# Design review: a minibinder against a phage tail protein

Target, a phage tail protein or one domain of it: MAITKLEHLTQYMIEHIKGAVLDNKIDAWQENASIEVNGEDRGNGGYIIADWRYRAVISIEAFPHGQMDARNILALVACWLSDYDSDRKDHDLADPEMAIDVIDWQTADLAIELEMLEQVEMVPDENGLISYRGEQYHVQPVDIWTATEAEITNASND

Starting minibinder, 91 residues: SEKLREEIREVILSLSFNESFKKGLSVEEIINQIVEKYGEVNEKYKEEIKEKMLEKAREMNPKTRYEKLELFRELKKIMREKQEEIEKENQ

Backbone model:
């Protein structure tokens, strides 16, 4: 099952931090979620029925800024956005913000806030929950292109 | 002292907003836990720290999870600033 953009970004960050931060010190959540009704016909029997907009927050506690520059975290986010979420300006999505709270010369707490937009696609399913215009559907999360899939597929056409 | 500085650092590093929030702790419960941990290493300023933290919580009046995270970081800052004050007085 496909994961949300926030879940994908969070996993991407955990993988690239390579254990410099304990996994239980990294968390992410959504706030202020809203839905914008859509009805775009995908031409494959499915529809983009809604746009799902939310404020994403990623919390990194006890980041070892004495050993790793915190700008690497901002750069990881920027790279992810460039590779996987490149149409943000088309939707007026707010750029990421990072708060840094220095605890001591080795350790800081980080928080990253950004706006996300995800499409809700429903596809035909005779056993699906959703009845729409005489047919049955289920919700299918839109797949997010990943760094691992990009390496395998060379990011082309899959 | 240098021992006190290290003990306060360990208190601050032992705190986790993510864990506290997932346990369903209220802002008041979070403050009480922090104050108790602080008091174990610095009883002298325990009540002062508690008053500052409660005042900060009232000032910020956090409602969302992110706003509560912001408060949590300010509570850690209160302890760090108090430690700096103590060290200045001892110079």

The site lay mainly on the target's β-strands, where acidic residues (D27, E31, E61, D101, D104, D109) were interspersed with hydrophobic ones (W29, V57, I103). The binder laid helix 5 across these strands, reached target I103 and D104 with helix 1, and met target E61 with helix 2 and the preceding loop. All structures were computer models, and all effects on binding were predicted from them rather than measured.

Substitutions always refer to the binder. Each mutant was made from, and compared with, the best design so far, called the baseline.

## 1. E70L

Binder E70, in helix 5, had no stable contact with the target. In the E70L mutant, the predicted interaction was strengthened, and this became the baseline. L70 made no stable contact either, but binder R73 gained a hydrogen bond to target S59 and took over R80's salt bridge to target D101. Removing a negative charge near an acidic surface may have helped.

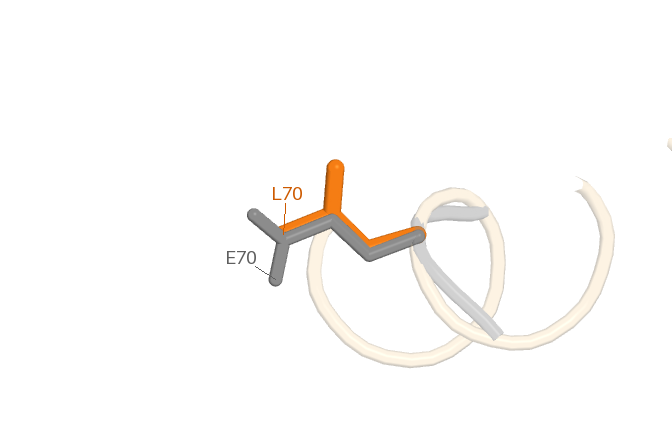
E70L, with the old side chain gray and the new one orange; target residues, blue in other close-ups, are too distant to appear. Throughout, dashed lines are the polar contacts of just the one model drawn; the text goes by what most predictions agree on, which may be fewer bonds.

## 2. R65K and R73F

In helix 5, R65 contacted target D27, W29 and E31, while R73 made polar bonds to target S59, D101 and the L110 backbone. The binder bearing R65K and R73F was predicted to engage the target more tightly than the baseline, and both were kept. K65 reproduced the arginine's contacts, and F73 settled against target A99, D101, D109 and A111. Binder K76 and R80 gained salt bridges to D101. Covering the small alanines with a ring plausibly helped, although neither substitution was tested alone.

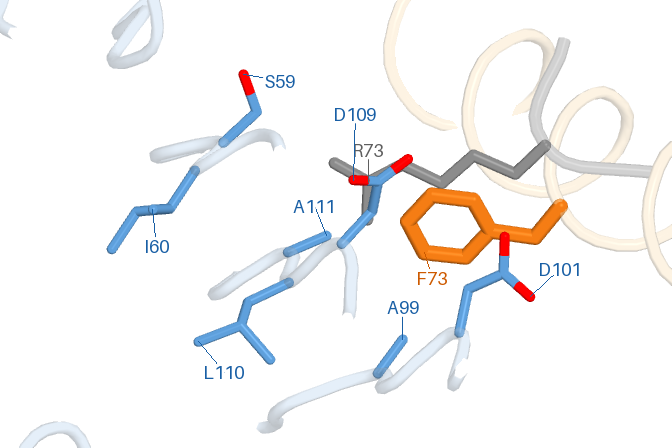
R73F among target S59, A99, D101, D109, L110 and A111.

## 3. N18D, K65Y and R80L

N18, in helix 2, hydrogen-bonded to target S59 and E61, while K65 and R80 formed salt bridges with target D27 and D101. In short, the prediction for this mutant was far worse. Both bridges disappeared, and D18 brought a negative charge close to target D27. Y65 still lay against target W29 and L80 met target I103, but these contacts probably could not offset the poorer charge match.

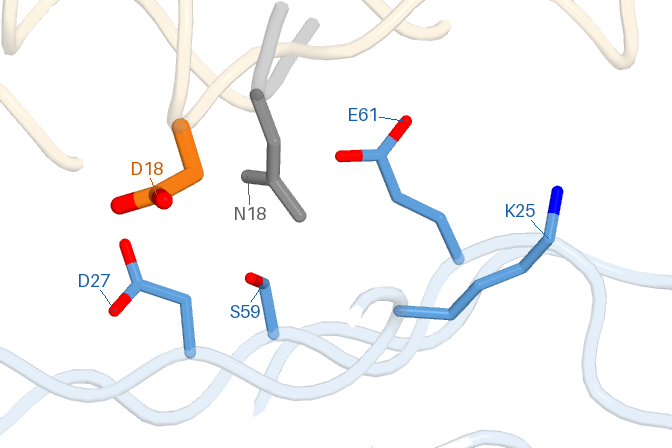
N18D near target K25, D27, S59 and E61.

## 4. Y66R, E67Q and L69F

In helix 5, Y66 rested against target R55, V57 and E113, E67 had no stable partner, and L69 grazed target W29, S59 and A111. With all three replaced, the modelled interaction was weakened. R66 formed salt bridges with target E31 and E113 but approached the like-charged R55, and F69 contacted target S59, E61 and A111. Repulsion or loss of the tyrosine ring may have outweighed the additions.

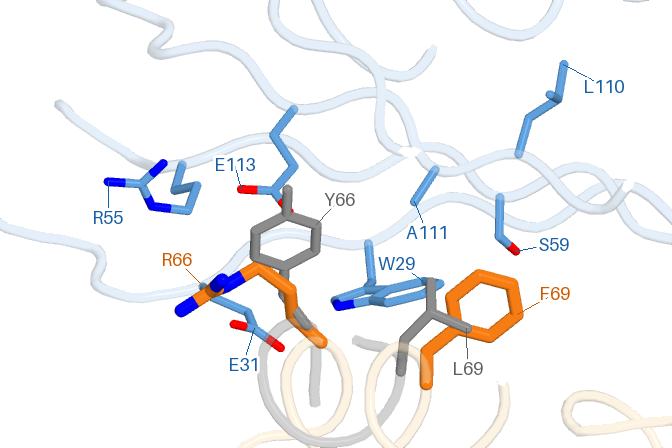
Y66R and L69F with target W29, E31, R55, S59, A111 and E113.

## 5. I12V and L13Y

In helix 1, I12 and L13 both touched target I103, and L13 also reached target T107. The double mutant was expected to bind less tightly than the baseline. V12 only brushed I103, and Y13 retained T107 alone. The likely cost was poorer hydrophobic coverage of I103.

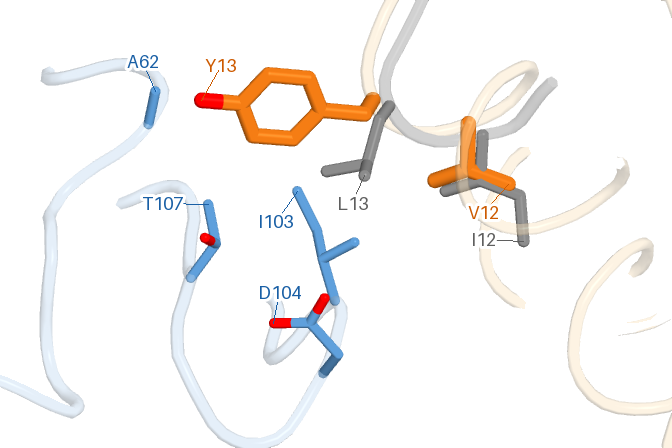
I12V and L13Y beside target A62, I103, D104 and T107.

## 6. N18K, F73W and R80K

N18 bonded to target S59 and E61, F73 covered the patch around target A99 and A111, and R80 paired with target D101. In a word, the predicted effect was neutral, and the baseline stood. W73 extended to target I100 and L110, while K18 and K80 made hydrogen bonds to the target's backbone. However, binder positions 76 and 80 lost their salt bridges to D101, so gains and losses may have cancelled.

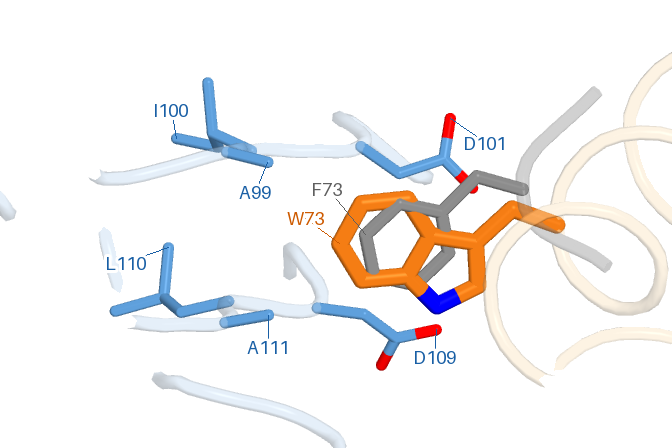
F73W against target A99, I100, D101, D109, L110 and A111.

## 7. S16Y and Y66D

Loop residue S16 hydrogen-bonded to target E61, and Y66 lay over target R55, V57 and E113. In this mutant, the predicted interaction was greatly weakened. The binder could not be placed reliably, leaving its new contacts unknown. An aspartate near target E31 and E113 could be repelled, but the bulky Y16 might also have been responsible.

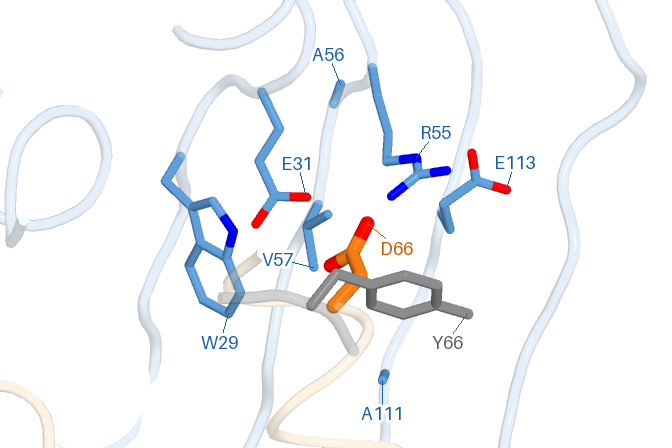
Y66D laid onto the earlier design's pose, near target W29, E31, R55, V57 and E113.

## 8. Y66K

Here Y66, which covered target V57 and bonded through backbone to target E31, was changed alone. The binder bearing Y66K was predicted to engage the target far less tightly than the baseline. K66 kept both contacts and added a salt bridge to target E113, while binder F73 lost target A99 and K76 lost its bridge to target D101. A broad aromatic ring apparently suited this position better than a flexible cation, even one with an acidic partner.

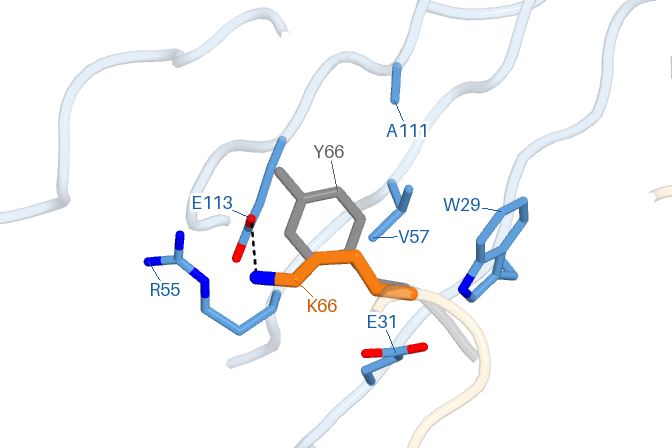
Y66K among target W29, E31, R55, V57 and E113.

## 9. S16H

The hydroxyl-bearing S16 made a hydrogen bond to target E61. The computed verdict on S16H was simply worse. H16 lost that bond and only skimmed target K25 and E61, and a new salt bridge from binder K22 to target E151 did not compensate. Serine's short reach probably matched the distance to the carboxylate better.

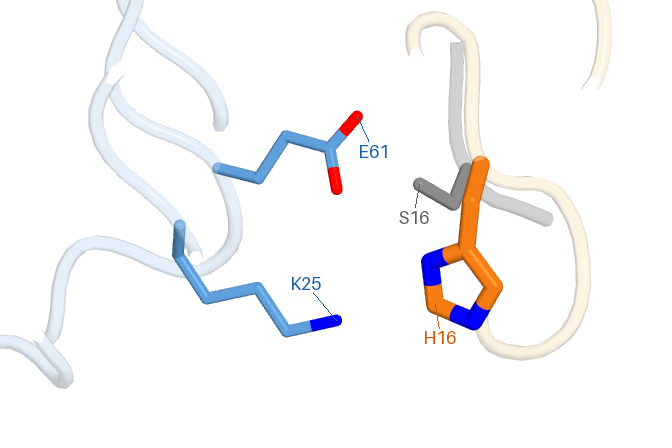
S16H beside target K25 and E61.

## 10. F17L and F73N

F17, in helix 2, made a backbone hydrogen bond to target E61, and F73 contacted target A99, D101, D109 and A111. With both replaced, the modelled interaction was much weaker. L17 kept the backbone bond, but N73 touched only D101. A small polar side chain likely left the alanines uncovered, though F17L may have contributed.

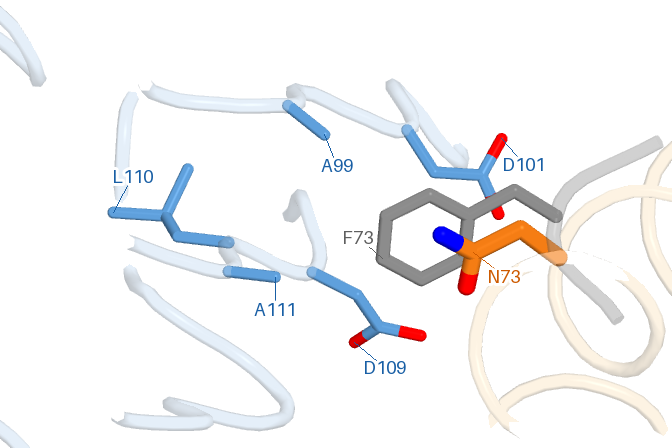
F73N with target A99, D101, D109, L110 and A111.

## 11. F73A

This substitution removed only the ring that spanned target A99 and A111. The binder bearing F73A was expected to hold the target less tightly than the baseline. Like asparagine, alanine reached only target D101. With no other contact changes, the result supported a direct role for the large side chain at position 73.

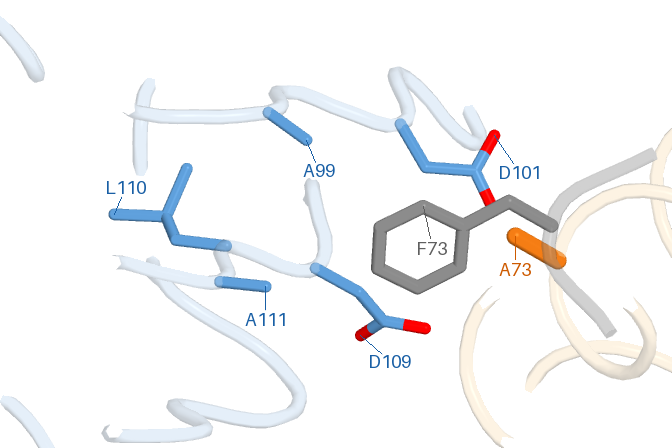
F73A opposite target A99, D101, D109, L110 and A111.

## 12. K23Q

K23, in helix 2, had no lasting contact with the target. The prediction for K23Q came down to one word, neutral, and it was not kept. Q23 found no partner either, suggesting that this charge away from the interface mattered little.

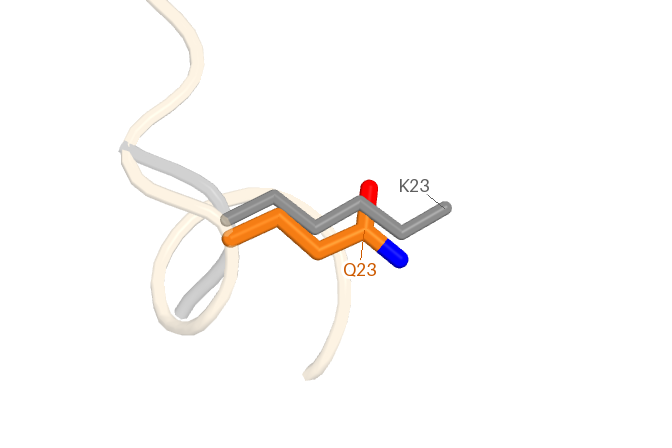
K23Q, with no target residue near enough to be drawn.

## 13. S16Y, T64Y and L70F

Loop residues S16 and T64 hydrogen-bonded to target E61 and E31, respectively, and L70 lightly touched target A99. In the triple mutant, the predicted interaction was sharply weakened. No dependable binding arrangement emerged, so contacts could not explain the loss. Replacing small hydrogen-bonding residues with large rings may have crowded the interface.

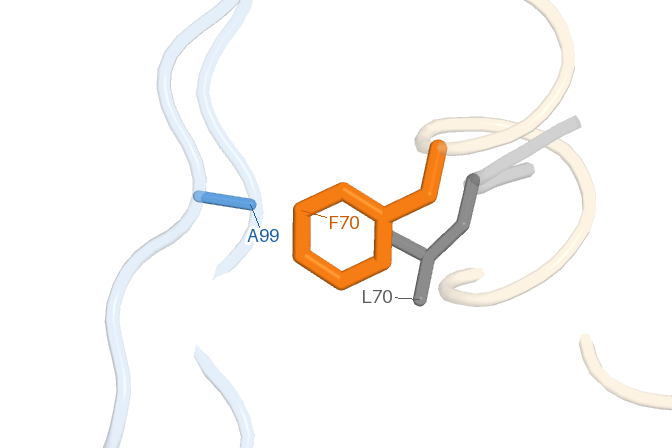
L70F laid onto the earlier design's pose, beside target A99.

## 14. R9Y, E10K and L69F

In helix 1, R9 formed a salt bridge with target D104 and E10 had no stable partner; L69 only grazed target W29, S59 and A111. The binder bearing these substitutions was predicted to engage the target more tightly, and it became the baseline.

Y9 lay against target I103 and D104, while binder I12 lost its contact with I103. F69 contacted target W29, S59, E61, L110 and A111. K10 had no stable contact but made the binder less negative. Fuller packing and a better charge match were both plausible causes. L69F had also appeared in the poorer mutant 4, with different companions and without reaching W29, so it could not be credited alone.

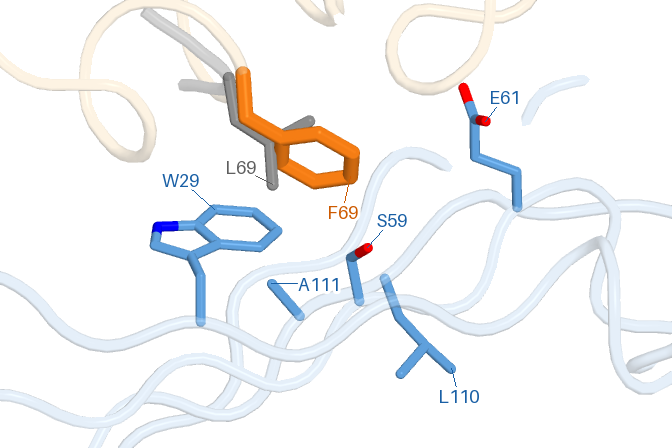
L69F among target W29, S59, E61, L110 and A111.

## 15. Y66N, L70F and K76H

Y66 covered target V57 and E113, L70 brushed target A99, and K76 paired with target D109. Put briefly, the computed outcome was far worse. The binder's placement was too uncertain to assign contacts. Losing the ring at 66 fitted the earlier results there, though removing the lysine's charge or enlarging residue 70 could have added to the cost.

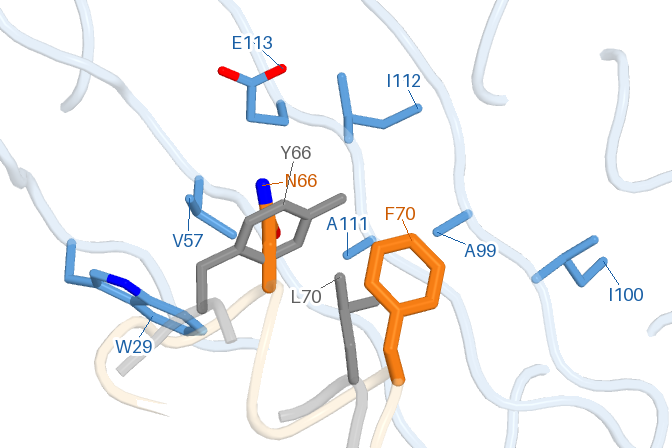
Y66N and L70F laid onto the earlier design's pose, near target W29, V57, A99, A111 and E113.

## 16. N18K

In this baseline, N18 touched target D27 and hydrogen-bonded to target E61 through both side chain and backbone. In the N18K mutant, the predicted interaction was preserved, and the baseline was unchanged. K18 kept the backbone bond and the D27 contact, trading the side-chain bond for bonds to the backbone of target N24 and I26. The exchange appeared roughly even.

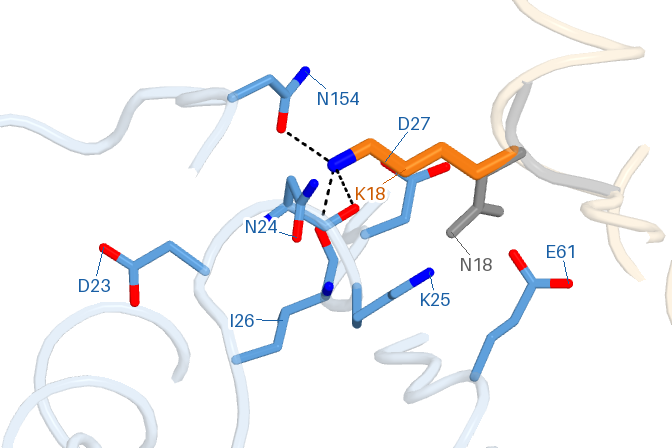
N18K near target N24, K25, I26, D27 and E61.

## 17. R80I

R80 formed a salt bridge with target D101 and leaned against target I103. The binder bearing R80I was predicted to bind far less tightly than the baseline. I80 retained the I103 contact but could not pair with D101, and binder F69 lost touch with target L110. This single substitution suggested that hydrophobic contact could not replace the positive charge, consistent with mutant 3, which carried leucine, and mutant 6, which carried lysine.

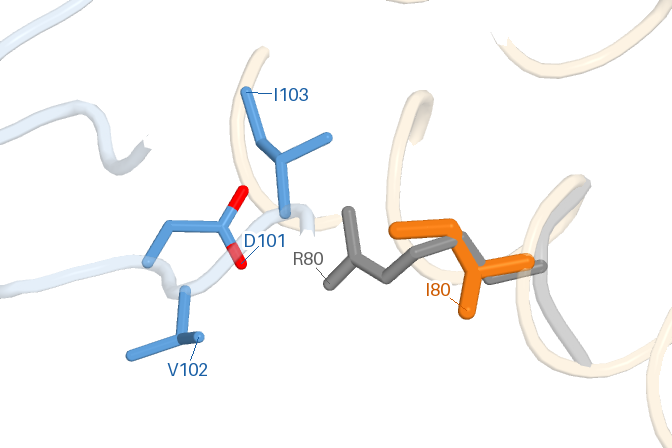
R80I beside target D101, V102 and I103.

## 18. L15F and L70Y

Loop residue L15 made only glancing contact with target E61, as did L70 with target A99. Summed up in a word, the prediction was worse. F15 remained marginal, while Y70 made fuller contact with A99. These contacts did not explain the decline.

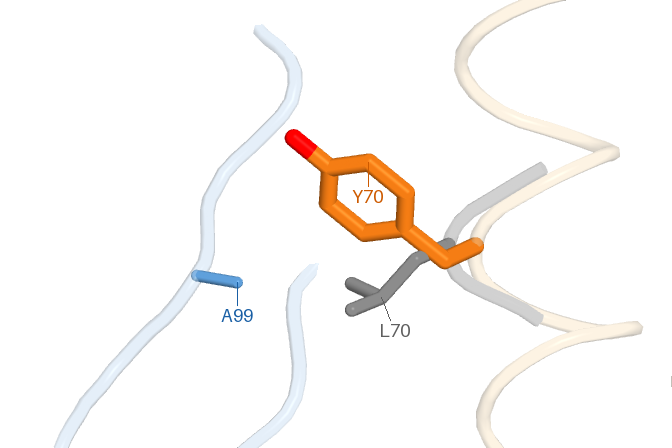
L70Y next to target A99.

## The best design and what the target favors

The best design was mutant 14, carrying R9Y, E10K, R65K, L69F, E70L and R73F. It was predicted to bind far better than the starting design, and its interface was modelled with confidence.

Final sequence: SEKLREEIYKVILSLSFNESFKKGLSVEEIINQIVEKYGEVNEKYKEEIKEKMLEKAREMNPKTKYEKFLLFFELKKIMREKQEEIEKENQ

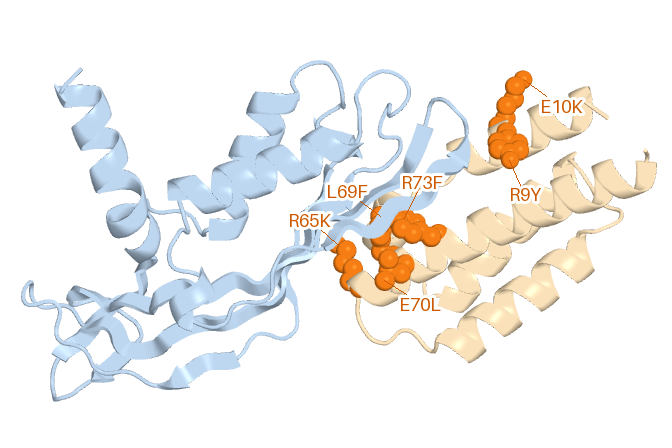
The whole final complex, with the target pale blue, the binder pale orange and side chains that differ from the start as orange spheres.

The predictions favored aromatic side chains along binder helix 5: Y66 over target V57 and E113, F73 over target A99 and its neighbors, and, less certainly, F69 between target W29 and A111. Positive residues flanked them, with binder K65, K76 and R80 pairing with target D27, D109 and D101. Single substitutions gave the clearest support for Y66, F73 and R80.

Outside that helix, the models favored covering target I103 with binder Y9 and L13, and keeping the small hydrogen-bonding S16 and T64 beside target E61 and E31. Backbone bonds from binder residues 17, 18, 65 and 66 held the same glutamates, and position 18 accepted asparagine or lysine.

The predictions argued against replacing the ring at 66 with a charged side chain, shrinking residue 73, making 80 purely hydrophobic or enlarging 16. On the weaker evidence of combined substitutions, they also disfavored an acid at 18 and an aromatic at 70, where leucine fared best.